User: The target is tubulin-specific chaperone A: MQDPRKNDLKKLTNAISFLQKRKESHEQELLFEENQLKRILAVQDAAHKKIEQMAKMQDLQWLLSQDRHELNKLMETLKTFLDMNQDMQDTGFYKAATIYIDEHCNESELKAPQLPQ

The starting antibody Fv, numbered sequentially along each chain, is: VH: EVQLLESGGGVVQPGGSLRLSCAASGFTSSRSNMNWVRQAPGRGLEWVSAIISDSDKTYYADSVKGRFTISRDNSKNTLYLQMNSLRAEDTAVYYCAKRPAYDSNGNSLILADYWGQGTLVTVSS VL: DIVMTQSPLSLPVTPGEPASISCRSSQSLNIFLGLAFLDWYLQKPGQSPQLLIYLISDRFSGVPDRFSGSGSGTDFTLKISRVEAEDVGVYYCMQSSYLPATFGQGTRLEIK

Expert: The structures and outcomes discussed here are computed predictions that no measurement has verified.

User: Is the predicted effect of VH R99A on affinity positive, negative, or null?

Expert: Strongly negative. VH R99, in CDR-H3, only grazes target Q58, yet with alanine the antibody cannot be placed reliably. That contact hardly explains the loss; arginine may support the loop's shape.

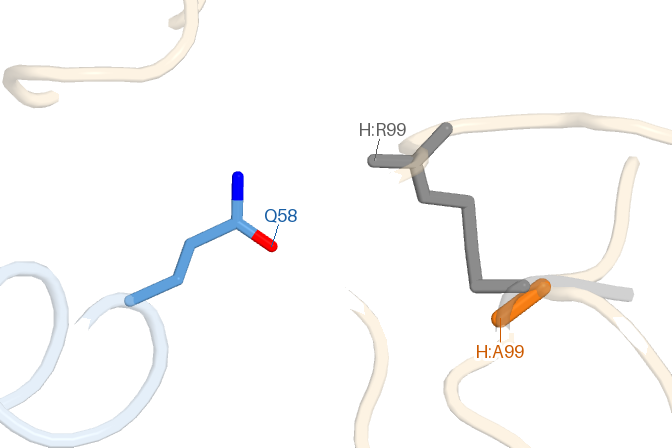
VH R99A near target Q58, with the old side chain gray, the new one orange and the target blue. Each close-up shows one of several predicted models, with close polar atoms joined by dashes; the text goes by what most predictions agree on, which may be fewer bonds.

User: Is VH Y59N bad news for modelled binding?

Expert: Yes, very bad news. VH Y59, in CDR-H2, rests against target W62 and Q66, whereas the mutant has no dependable binding position. A small amide probably cannot replace the aromatic surface.

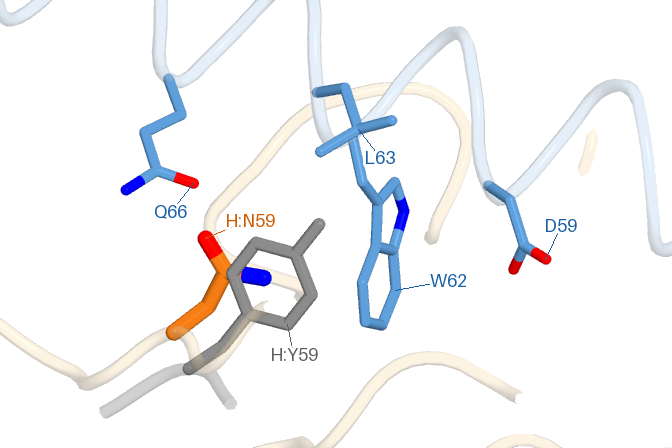
VH Y59N with target D59, W62, L63 and Q66.

User: Is the VL L99P mutant predicted to bind more strongly than the parent sequence?

Expert: Yes, more strongly, so it becomes the parent sequence. In CDR-L3, leucine meets target W62 and Q66; proline meets W62 and S65. VH Y59 loses target Q66, but VL I31 gains target M54, and VL L35 gains target L37 and L41. Proline's rigidity may seat VL more favorably.

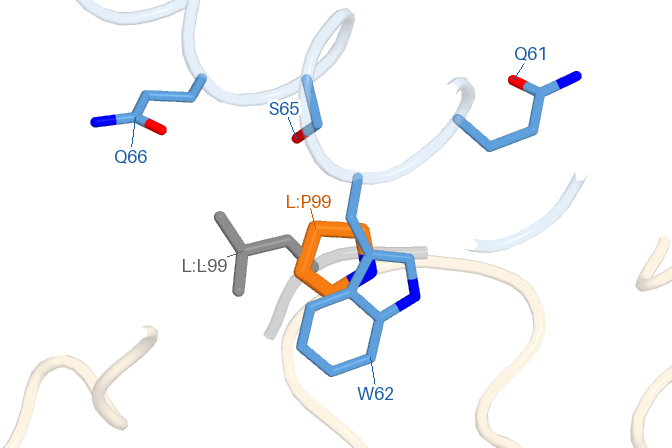
VL L99P with target Q61, W62, S65 and Q66.

User: How's predicted binding affected by VH Y102R?

Expert: It isn't, really, so tyrosine stays. This CDR-H3 residue trades packing against target E52 for glancing contact with A55 and K56, suggesting its ring is dispensable.

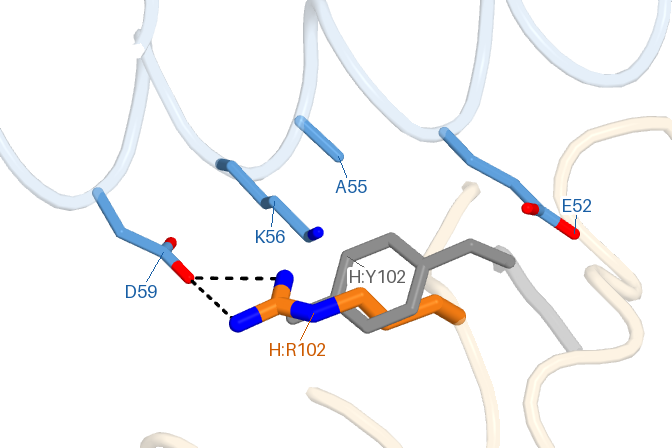
VH Y102R with target E52, A55, K56 and D59.

User: Is VL S97G expected to give the target a stronger partner than the parent sequence?

Expert: No, a much weaker one. VL S97, in CDR-L3, hydrogen-bonds through its backbone to target W62; glycine merely brushes Q61 and W62. VL I31 gains target Q61, but other VL contacts with target L41, I51 and A55 disappear. Glycine may make the loop too flexible.

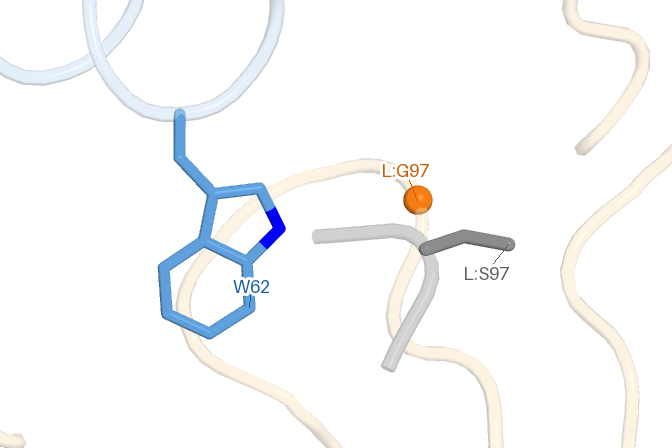
VL S97G beside target W62.

User: Is the computed effect of VH P100L on affinity positive, negative, or null?

Expert: Positive, and the change joins the parent sequence. Proline in CDR-H3 skims target I51, and leucine only skims I51 and A55. However, VH L109 now packs against target E52, and VH L111 against target I51, so the benefit may come from a rearranged loop.

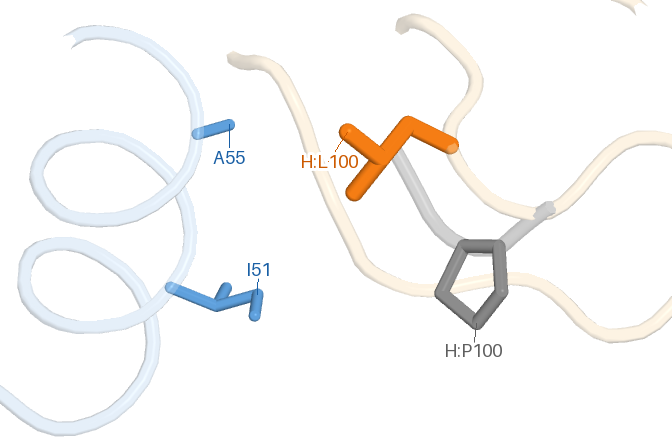
VH P100L with target I51 and A55.

User: Is VL S97L bad news for predicted binding?

Expert: Yes, very bad news. Leucine keeps the backbone bond to target W62 and adds packing against Q61, but VL I31 loses target M57, while VL F37 and VL L55 lose target I51. The bond alone is evidently insufficient; serine may support a loop shape that neither glycine nor leucine preserves.

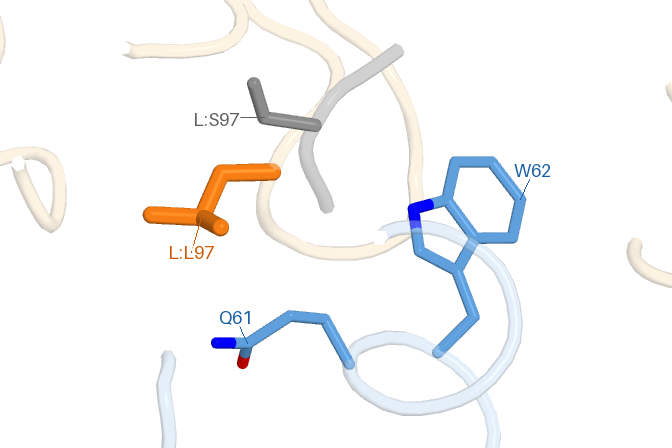
VL S97L with target Q61 and W62.

User: Is the VL L33N mutant a stronger predicted binder than the parent sequence?

Expert: No, equivalent, so leucine stays. In CDR-L1, leucine lightly touches target K38 and L41, while asparagine sits more firmly against L41. This position seems to tolerate either.

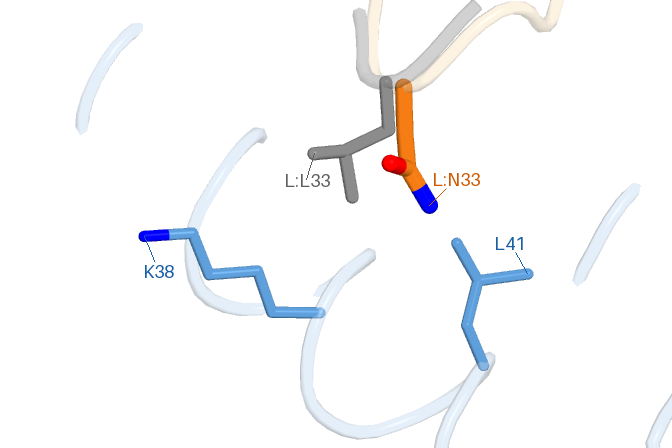
VL L33N with target K38 and L41.

User: How's modelled binding affected by VL Y98R?

Expert: Negatively. The CDR-L3 tyrosine lies against target Q61, whereas arginine only grazes Q61 and W62. VL S97 also loses its bond to target W62, and VL F37 its contact with target I51. The ring probably helps steady this loop against the helix.

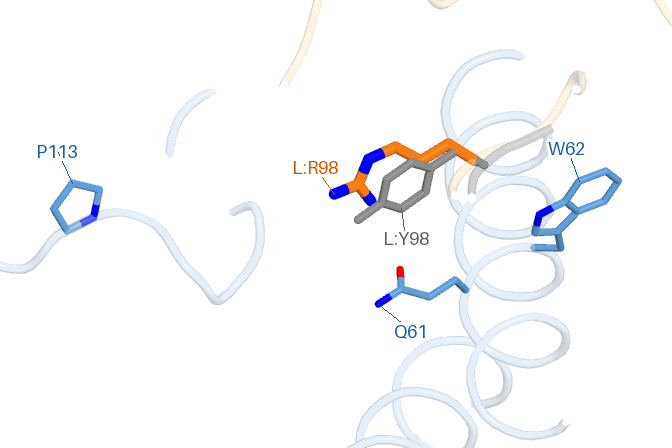
VL Y98R with target Q61, W62 and P113.

User: Does VL L35K give the target a stronger predicted partner than the parent sequence?

Expert: No, a weaker one. The CDR-L1 leucine nestles against target L41 and M54, which lysine scarcely touches. The antibody shifts: VH I52 gains target D59, but VL I31 loses target M54 and M57, and VL F37 loses target I51. A charge seems ill suited to this hydrophobic patch.

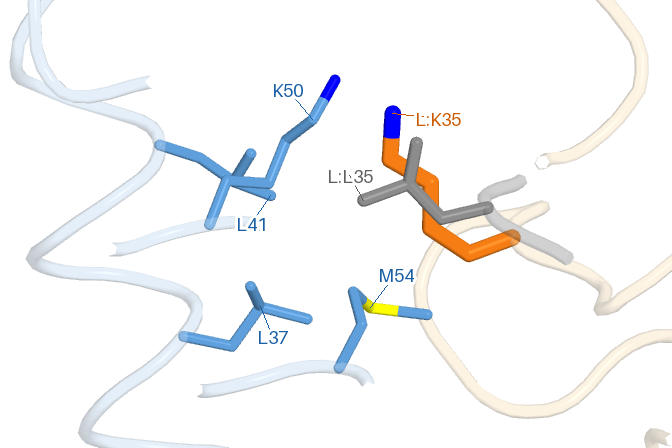
VL L35K with target L37, L41, K50 and M54.

User: Is the expected effect of VH S55N on affinity positive, negative, or null?

Expert: Null, so serine stays. Neither residue makes lasting contact with the target from this CDR-H2 position, which probably explains the indifference.

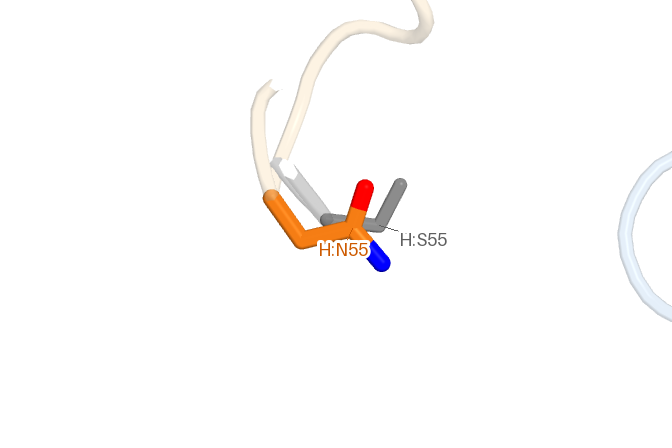
VH S55N, with no target residue near enough to draw.

User: Is VL S96D bad news for computed binding?

Expert: Yes, very bad news. VL S96, in CDR-L3, hydrogen-bonds to target Q58 and W62 through its backbone, and to Q58 through its hydroxyl. With aspartate, no convincing complex emerges. A carboxylate cannot donate a hydrogen bond and is costly to bury, which may disrupt this network.

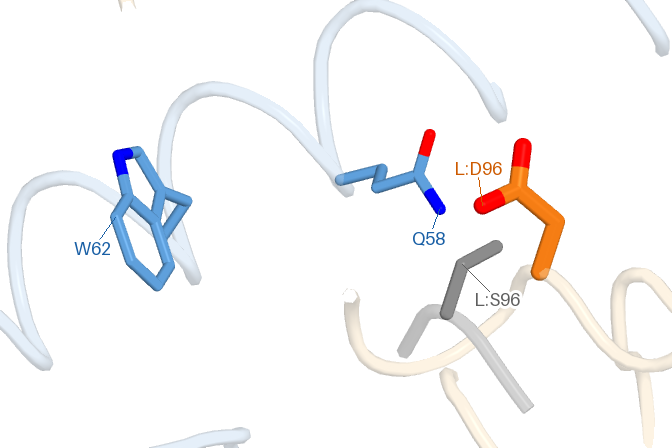
VL S96D with target Q58 and W62.

User: Is the VL D58R mutant modelled as a stronger binder than the parent sequence?

Expert: No, weaker. VL D58, in CDR-L2, forms a salt bridge with target K50; arginine puts a positive charge there instead, probably causing repulsion. VH Y59 gains a hydrogen bond to the backbone of target L63, but VH L111 and VL F37 lose target I51, and VL L55 loses target M54.

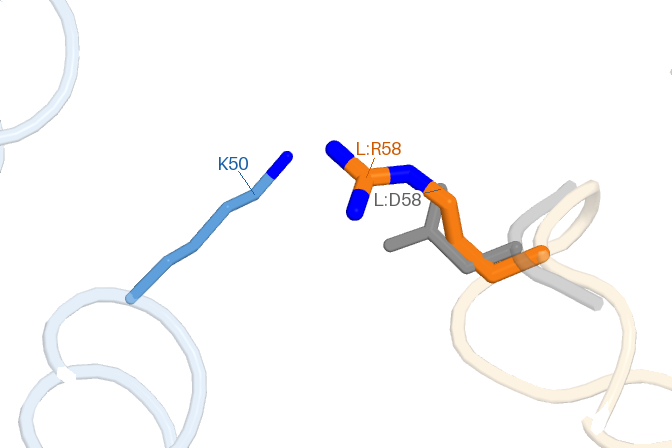
VL D58R beside target K50.

User: Is VL S97K predicted to give the target a stronger partner than the parent sequence?

Expert: No, a weaker one. Like leucine, lysine keeps the backbone bond to target W62 and adds contact with Q61. VL L33 gains target K38, but VL I31 and VL F32 lose target M57, and VL F37 loses target I51. With glycine and both larger residues faring worse, serine's small side chain appears to suit the loop.

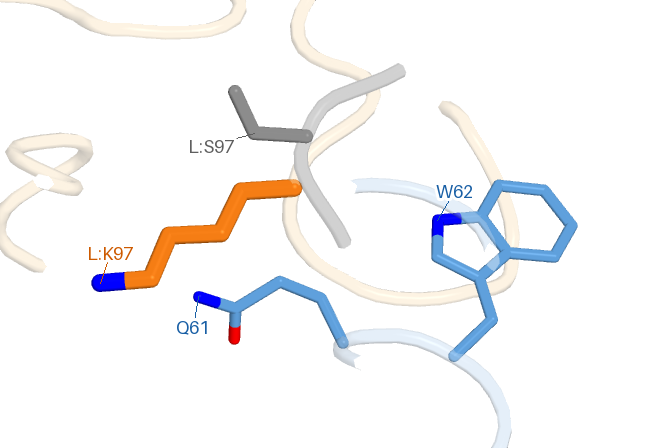
VL S97K with target Q61 and W62.

User: Which design comes out best overall?

Expert: The one carrying VL L99P and VH P100L. It is predicted to bind far better than the start, with moderate confidence in the modelled interface.

Its sequence is: VH: EVQLLESGGGVVQPGGSLRLSCAASGFTSSRSNMNWVRQAPGRGLEWVSAIISDSDKTYYADSVKGRFTISRDNSKNTLYLQMNSLRAEDTAVYYCAKRLAYDSNGNSLILADYWGQGTLVTVSS VL: DIVMTQSPLSLPVTPGEPASISCRSSQSLNIFLGLAFLDWYLQKPGQSPQLLIYLISDRFSGVPDRFSGSGSGTDFTLKISRVEAEDVGVYYCMQSSYPPATFGQGTRLEIK

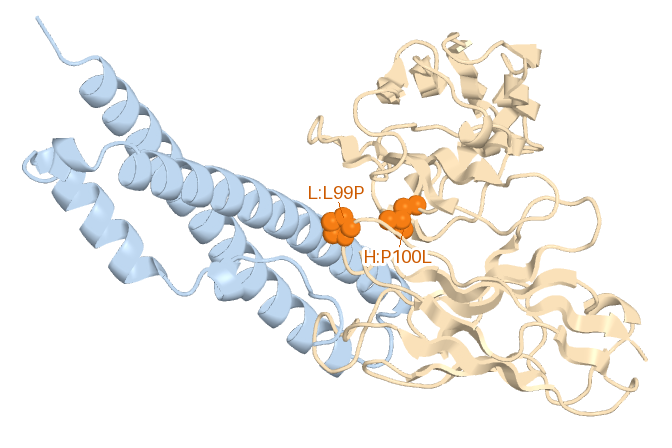
The final complex, with the target pale blue, the binder pale orange and the side chains from VL L99P and VH P100L as orange spheres.

User: What does this target want from a binder?

Expert: The predictions favor hydrophobic cover of its helical surface, with a few well-placed polar contacts. Target W62 is surrounded by aromatic VH W47 and VH Y59 and compact VL P99 and VL A101. The patch formed by target L37, L41, I51, M54 and M57 takes aliphatic and aromatic side chains: I31, F32, L35, F37, Y54 and L55 in VL, plus VH L111.

They also favor serine at VL 96 and VL 97 for the hydrogen bonds around target Q58 and W62, tyrosine at VL 98 against target Q61, and an acid at VL 58 facing target K50. VH R99 and VH L100 are preferred despite little direct contact, possibly because they shape CDR-H3.

The changes tried at VH 55, VH 102 and VL 33 make little difference. The predictions argue against trimming VH R99 or VH Y59, putting glycine or a bulky residue at VL 97, introducing an acid at VL 96, or placing a positive charge at VL 35, VL 58 or VL 98.